Substitutions in a minibinder against YahA

The target is YahA, with the sequence: MTDLTVANTILAQLGGNRFRMMTGAKNFVGAADSLMFQIPTSKKINKVRVTLTADDLYTVEFMNFSMKKLACVTLKTVEGIYFDMLQEVFTEATGLYTRL

The starting binder, 93 residues long, is: NEDEDEDEESFKDREIEVAREFYEELKKKNGGKPVTAEQLASVILHKLFGPDEPPQYLSDDMQEQLIDIVKPVLSEIDPKLLEEFKKFVRKFQ

Modelled complex:
């Protein structure tokens, strides 16, 4: 049975539809404990993965995905993030606002 | 302007060449057994998006991106696998 509870929670905590509208986030991949997506409006960091770890904190990976090279490179990883800091961590790394 | 070639046609050729390399590598590792849609999708997701758990959900545009990656190669060399690949990725609604 597929369970997307964690992935859906991550998207809601990032801001849900407002997050998607403000950042252009698309190409979503949901896994058991993570949500991954692309941000076409940003050049350097254009792919993000948010993972719920065993200690109930988040790890956020900021990546550059290149279709030309068919490769993905992690540029920054932030660990130990409480759920209420997800939007702030995202904005600090990407420069994209998620609300207001 | 991002590479020495700078040609859009050259970039598309490289994507096709890389996708073909993924397919041929899997075929070799399979010992001549047919490559499955699941194997190919897993390799592409791993290479394109880094280490990842098996997906349980792919948005519609993500499914189309995966199909677009394999379509030029598989439509030529393994059209049956292309159709199986489309069916496989679309299960993740």
């Amino acid at each position: 049975m597929t369970d997307l509870t964690v992935a859906n929670t991550i998207l809601a905590q990032l801001g849900g539809n407002r997050f998607r509208m403000m950042t252009g986030a698309k190409n979503f991949v949901g896994a058991a404990d993570s949500l991954m997506f692309q941000i076409p409006t940003s050049k350097k960091i254009n792919k993000v993965r948010v993972t719920l770890t065993a200690d109930d904190l988040y790890t956020v990976e900021f990546m550059n995905f290149s279709m030309k090279k068919l490769a993905c490179v992690t540029l920054k990883t932030v660990e130990g993030i409480y759920f209420d800091m997800l939007q702030e961590v995202f904005t600090e790394a990407t420069g994209l606002y998620t609300r207001l | 302007n991002e590479d020495e070639d700078e040609d859009e046609e050259s970039f598309k050729d490289r994507e096709i060449e890389v996708a073909r390399e993924f397919y041929e590598e899997l075929k070799k590792k399979n010992g001549g057994k047919p490559v499955t849609a699941e194997q190919l999708a897993s390799v592409i997701l791993h290479k394109l998006f880094g280490p990842d758990e098996p997906p349980q959900y792919l948005s519609d545009d993500m499914q189309e991106q995966l199909i677009d990656i394999v379509k030029p190669v598989l439509s030529e060399i393994d059209p049956k696998l292309l159709e199986e690949f489309k069916k496989f990725v679309r299960k993740f609604q």

Every structure and outcome here is computed, and none rests on a binding measurement.

1. Problem: The starting design is the first parent, the best design so far against which a candidate is judged. Its loop residue G50 only grazes target R49. What does G50A do? Solution: Predicted binding is about the same, and the parent stays. The backbone of A50 hydrogen-bonds to target R49 and binder E53 meets target A31, but binder D52 loses its salt bridge to R49. These gains and losses may cancel.

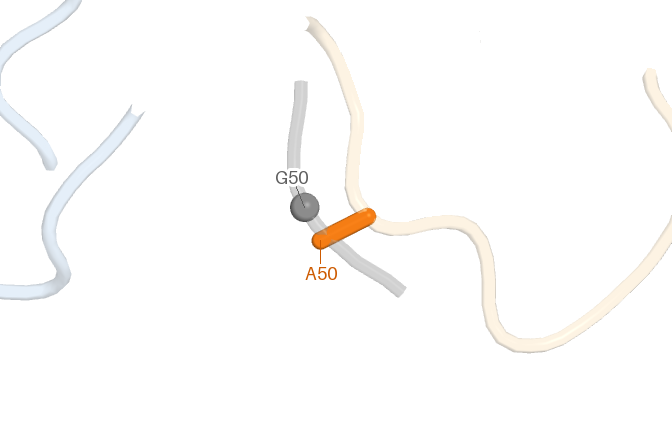
G50A is shown with the old residue gray and the new one orange; target residues, blue in close-ups, are too distant to appear here. Here and below, any dashes link polar atoms that lie close in one sampled model; some don't hold up in repeat predictions, and the text doesn't count them.

2. Problem: Binder F49, in helix 2, lies against target M36 and K47, with a backbone hydrogen bond to R49. Binder Y57, in the strand, touches target L4 and pairs with the G30 backbone. How do F49I and Y57A fare together? Solution: Computed binding goes down, so both are dropped. I49 trades target K47 for V29, A57 keeps the tyrosine's partners, and binder Q65 loses its hydrogen bond to target N27. Removing both aromatic rings probably buries less surface, but neither substitution can be blamed individually.

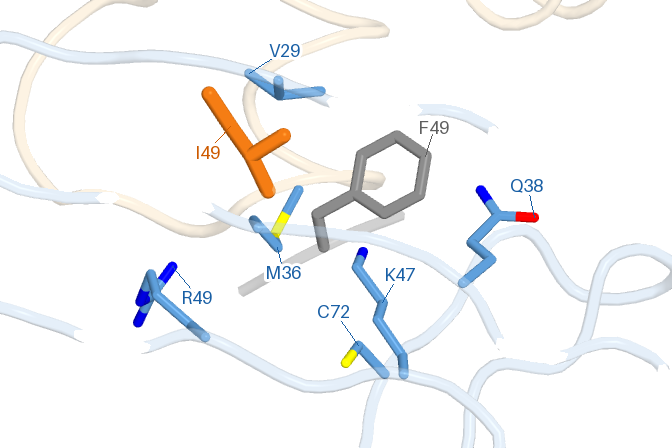
F49I is shown among target V29, M36, Q38, K47, R49 and C72.

3. Problem: In helix 3, binder Q65 hydrogen-bonds to target N27 and Q38. What follows from Q65L? Solution: The substitution is predicted to be tolerated, and the parent is unchanged. Leucine's side chain cannot make those bonds and only brushes both residues, while the backbone of binder M62 gains a hydrogen bond to target N27. The glutamine's bonds thus seem replaceable.

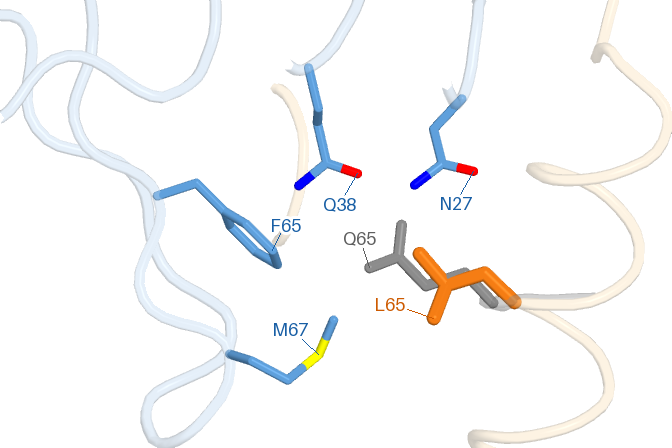
Q65L appears beside target N27, Q38, F65 and M67.

4. Problem: The binder's C-terminal Q93 has no lasting contact with the target. Does Q93N matter? Solution: Computed binding holds level, and Q93 stays. Asparagine also finds no partner, as might be expected of a similar amide away from the interface. Binder E53 picks up target A31 without evident benefit.

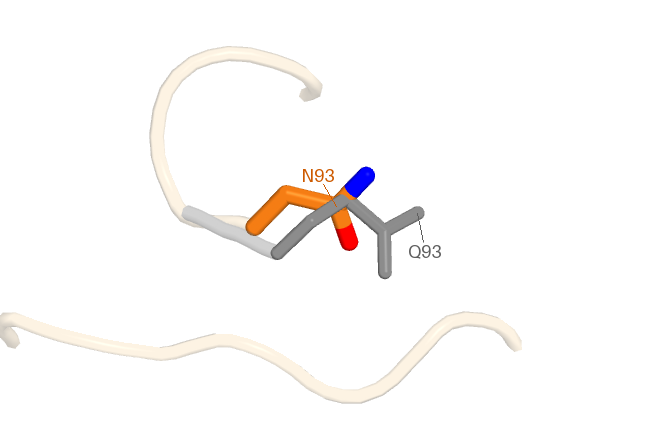
Q93N is shown with no target residue near enough to draw.

5. Problem: Binder L40 belongs to helix 2 but does not engage the target. What is the effect of L40F? Solution: The calculation has no real preference, so the parent stands. The ring does not engage the target either, which may explain the indifference. Contact between binder E53 and target A31 appears again.

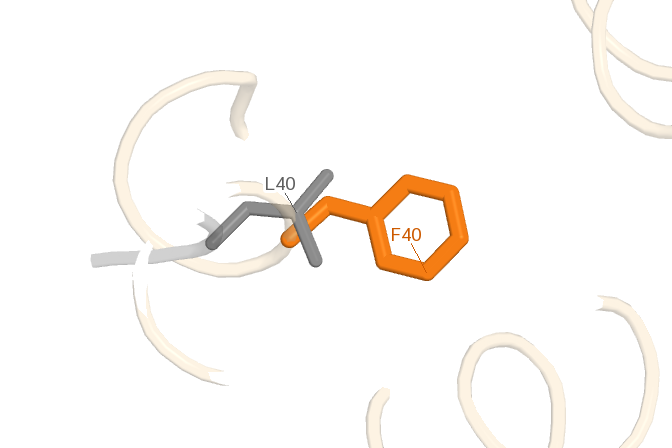
L40F is shown without any target residue in range.

6. Problem: Binder P51, in the loop after helix 2, has no consistent target partner. How does P51V compare? Solution: Predicted binding is stronger, and this candidate becomes the parent. V51 rests on target V29, and the binder shifts its pose. Binder R14 and L48 now reach target M67, and binder Y57 settles against target G30. Binder F22, L48 and F49 let go of target L70, F65 and M36, respectively. Valine plausibly suits the nonpolar face of the target strand, although releasing proline's backbone constraint may also contribute.

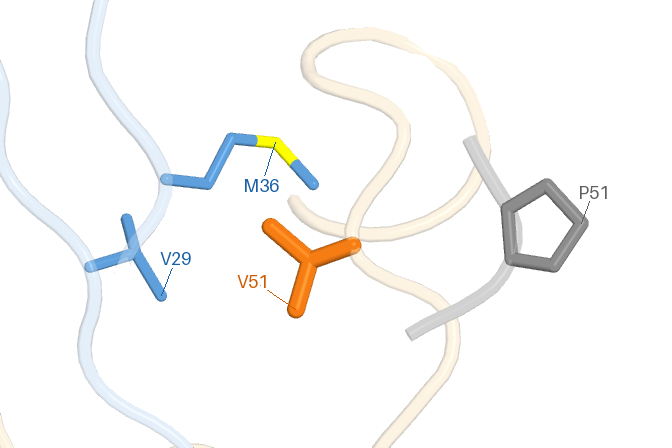
P51V is shown near target V29 and M36, with the old binder overlaid on the new pose.

7. Problem: In this parent, binder G50 skims target M36, K47 and R49. What does G50A do here? Solution: It is predicted to be advantageous and is carried forward. A50 sits against target K47 and C72. The same substitution made no real difference in candidate 1, so the pose that came with V51 apparently gives the methyl group somewhere useful to sit. A substitution's value can depend on its neighbors.

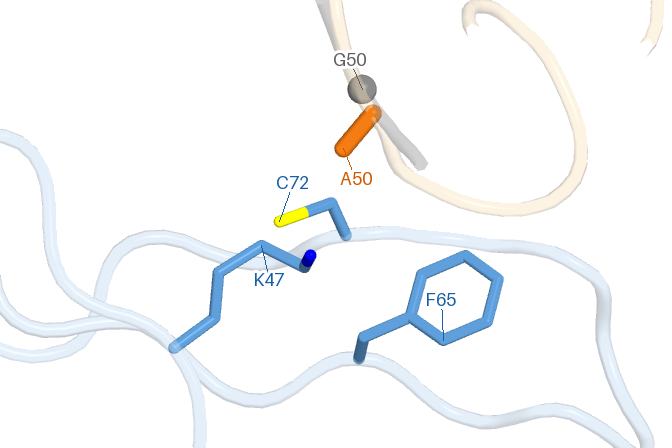
G50A is shown with target K47, F65 and C72.

8. Problem: Binder E15, in helix 1, leans on target M67. Binder M62, in helix 3, touches target N27 and V29 and hydrogen-bonds to N27 through its backbone. What comes of E15L with M62L? Solution: The pair is disfavored by the calculation and discarded. L15 still meets target M67, while L62 retains only packing against N27. Binder V51 gains target M36, but binder R14 loses M67. Either the disturbance in helix 1 or the reduced contact at position 62 could be responsible.

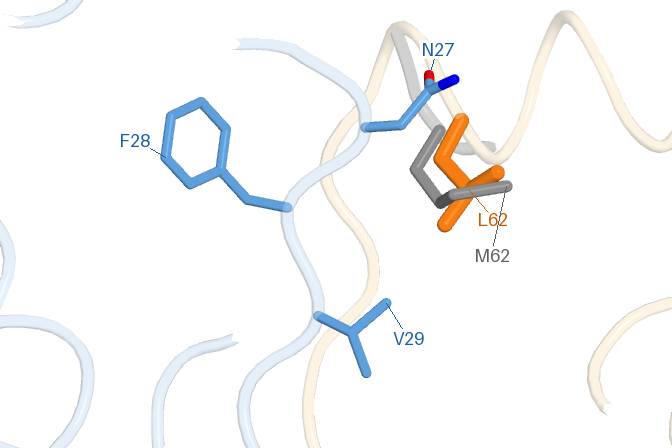
M62L is shown next to target N27, F28 and V29.

9. Problem: Binder V51 contacts target V29 from the loop. What happens with the longer side chain of V51M? Solution: Predicted binding is weaker, and valine remains. M51 reaches both target V29 and M36, but its surroundings rearrange. Binder L48 moves from target M67 to L70, binder A50 exchanges target K47 for a backbone hydrogen bond to R49, and binder D52 loses its salt bridge to R49. Compact, branched valine may fit here better than either long methionine or rigid proline.

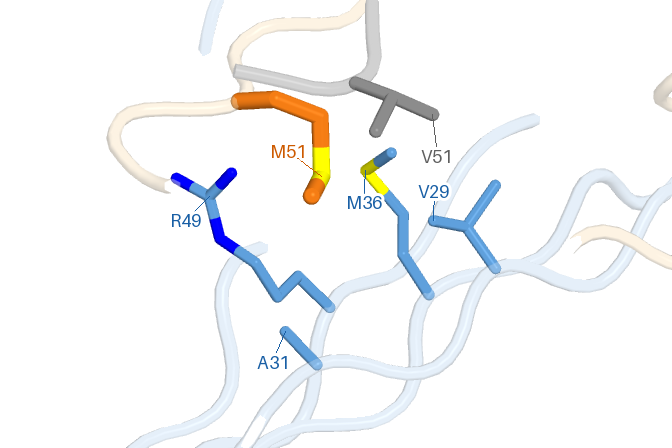
V51M is shown among target V29, A31, M36 and R49.

10. Problem: Near the binder's N terminus, E2 makes no persistent target contact. How does the charge reversal E2R fare? Solution: It is expected to hurt and is not kept. R2 has no stable partner either. Binder A50 again swaps target K47 for a backbone bond to R49, while binder V51 and Y57 gain target M36 and L4, respectively. These distant changes do not clearly explain the result.

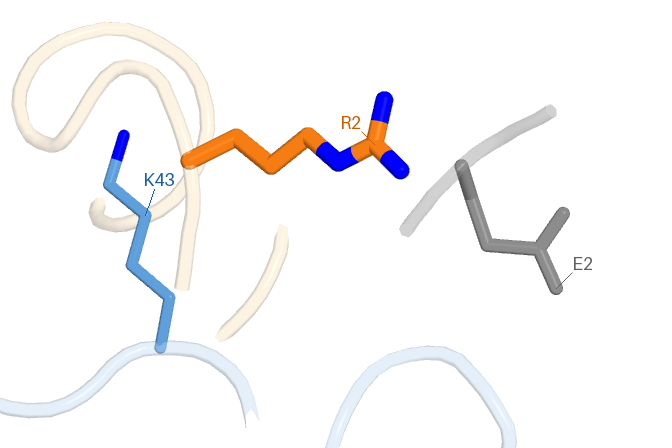
E2R is shown with target K43, the old binder being superimposed on the new pose.

11. Problem: Binder E21, in helix 1, is off the interface, whereas binder L48, in helix 2, touches target M67. What do E21M and L48M do together? Solution: Computed binding hardly moves, and neither is adopted. M21 stays off the target and M48 keeps the M67 contact, suggesting that either nonpolar side chain can serve at position 48.

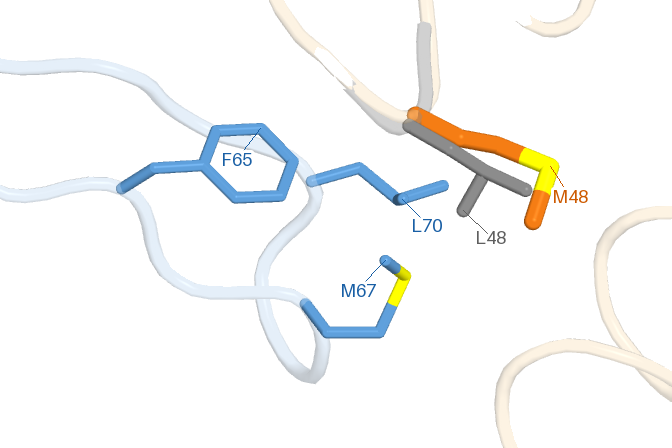
L48M appears with target F65, M67 and L70.

12. Problem: Binder Q93 still lacks a regular target partner in the current pose. What does Q93N do in this setting? Solution: Once more it is predicted to be tolerated, leaving the parent as it is. N93 gains no contact, so the shift in pose seems to have given this terminus no new role.

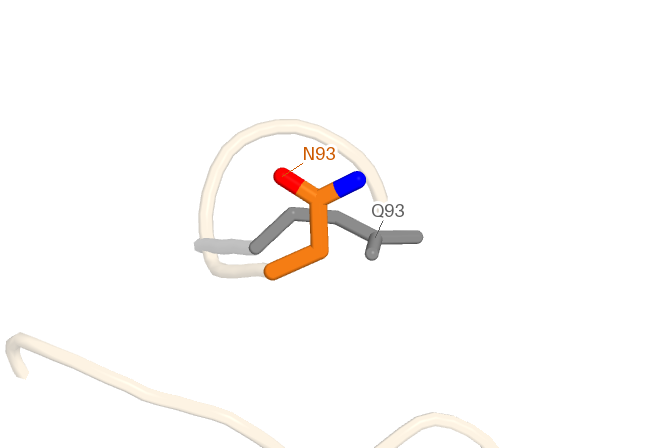
Q93N is shown, with the target too far away to be drawn.

13. Problem: Just after the binder's strand, S59 lies against target F28, pairs with it backbone to backbone, and also hydrogen-bonds to that backbone through its hydroxyl. What results from S59F? Solution: The substitution is predicted to be damaging, so serine is retained. F59 keeps the backbone pairing and touches target A7, N8, L11, F28 and L35, and binder E8 gains a salt bridge to target K26. However, the hydroxyl's bond is gone, as is the bond from binder Q65 to target N27. A small polar residue that satisfies the strand edge may be worth more than a ring's broader contact.

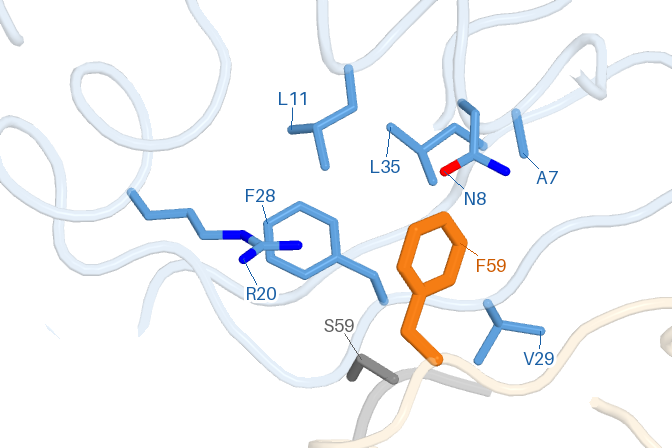
S59F is shown among target A7, N8, L11, R20, F28, V29 and L35.

14. Problem: Binder F11, in helix 1, rests against target M67. What does the added hydroxyl of F11Y do? Solution: Computed binding goes down, and the parent keeps F11. Y11 still touches target M67. Binder V51 gains target M36, while binder A50 gives up target K47 for a backbone bond to R49. The hydroxyl may be awkward to accommodate beside a nonpolar patch, or the cost may lie in the altered loop contacts.

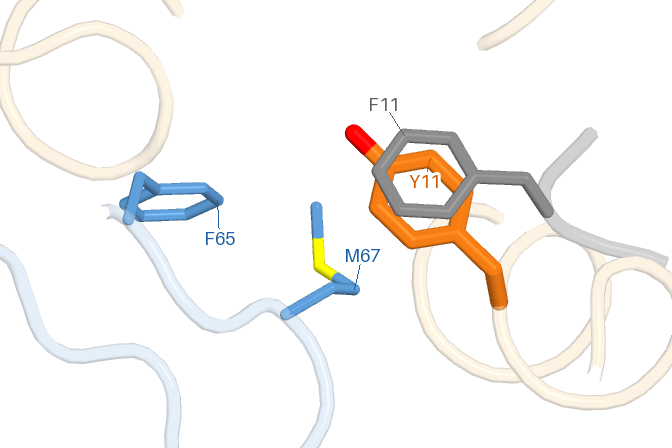
F11Y is shown beside target F65 and M67.

15. Problem: Binder E15 lies along target M67. How does E15Q, which keeps the shape but removes the charge, compare? Solution: The calculation disfavors it, and it is set aside. Q15 touches the same residue, so contacts offer no explanation. Since candidate 8 also removed this charge, the carboxylate may matter, perhaps through longer-range attraction to target K68 and K69.

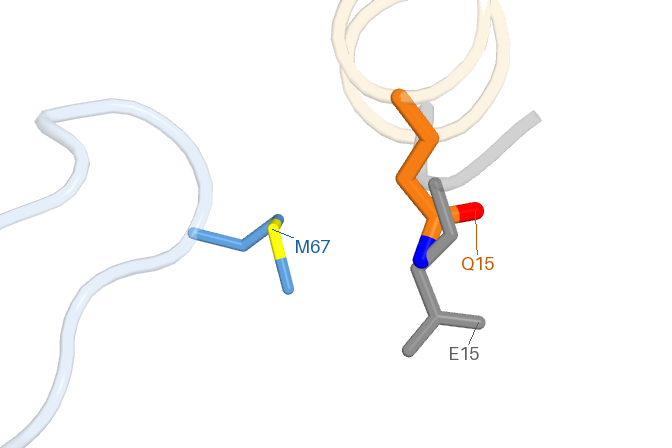
E15Q is shown with target M67.

16. Problem: Binder F22, in helix 1, no longer holds a target contact. Binder M62 touches target N27 and V29, with a backbone hydrogen bond to N27. What do F22L and M62L do together? Solution: Computed binding goes up, making this candidate the parent. L22 stays off the target and L62 merely lies against target N27, so the contacts do not account for the gain. Better packing within the binder is one possibility, and neither substitution can be credited alone. M62L also occurs in candidate 8, which, together with the E15Q result, points to E15L as the likelier trouble there.

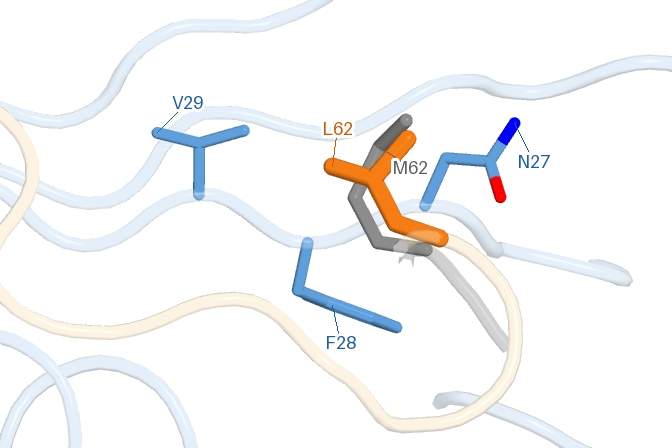
M62L appears alongside target N27, F28 and V29.

17. Problem: Binder D5, in the N-terminal loop, has no settled contact with the target. What is the effect of D5W? Solution: Predicted binding is essentially unchanged, and the parent stays. W5 lies against target K43 and K44. A peripheral contact from a probably flexible tail may gain too little to repay the cost of holding that tail still.

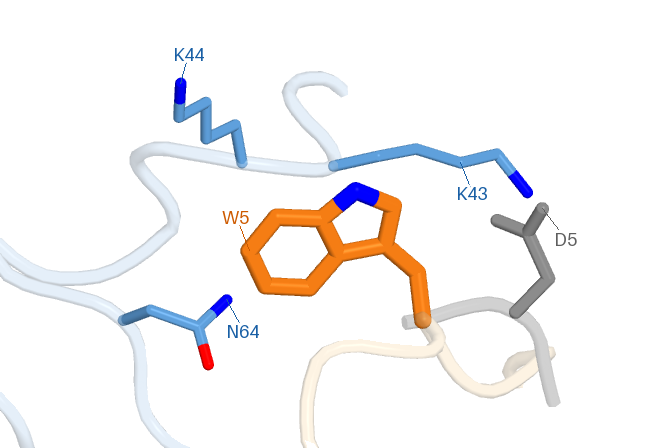
D5W is shown near target K43, K44 and N64, with the old binder placed on the new pose.

The best design is candidate 16, which carries F22L, G50A, P51V and M62L. Its predicted binding is far stronger than that of the starting design, and its interface is modelled with confidence.

Its sequence is: NEDEDEDEESFKDREIEVARELYEELKKKNGGKPVTAEQLASVILHKLFAVDEPPQYLSDDLQEQLIDIVKPVLSEIDPKLLEEFKKFVRKFQ

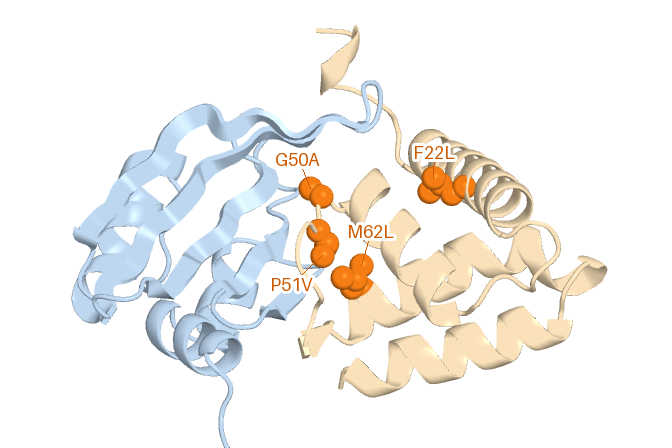
The whole final complex is shown with the target pale blue, the binder pale orange and the side chains that differ from the start as orange spheres.

The predictions favor a binder that pairs with the target's backbone from F28 to G30. Binder Q56 and Y57 hydrogen-bond to target G30, binder L58 covers target V29, and binder S59 bonds to target F28, where small, polar serine is preferred to phenylalanine. Binder D61, L62 and Q65 gather around target N27, although leucine is tolerated at 65.

In the loop after helix 2, the predictions favor compact nonpolar side chains: valine at binder position 51 against target V29 and M36 and, once that is present, alanine at 50 against target K47 and C72. Target M67 and L70 form another anchor, covered by binder F11, R14, E15, V18, K47 and L48. Here phenylalanine is preferred to tyrosine at 11 and glutamate to glutamine at 15, while methionine appears acceptable at 48. The leucines at binder positions 22 and 62 are favored as a pair.

The calculation argues against methionine at binder position 51, a bulky ring at 59, removing the rings at 49 and 57 together, and reversing the charge at 2. Extra contacts alone, as with binder F59 or W5, are no guarantee of stronger predicted binding.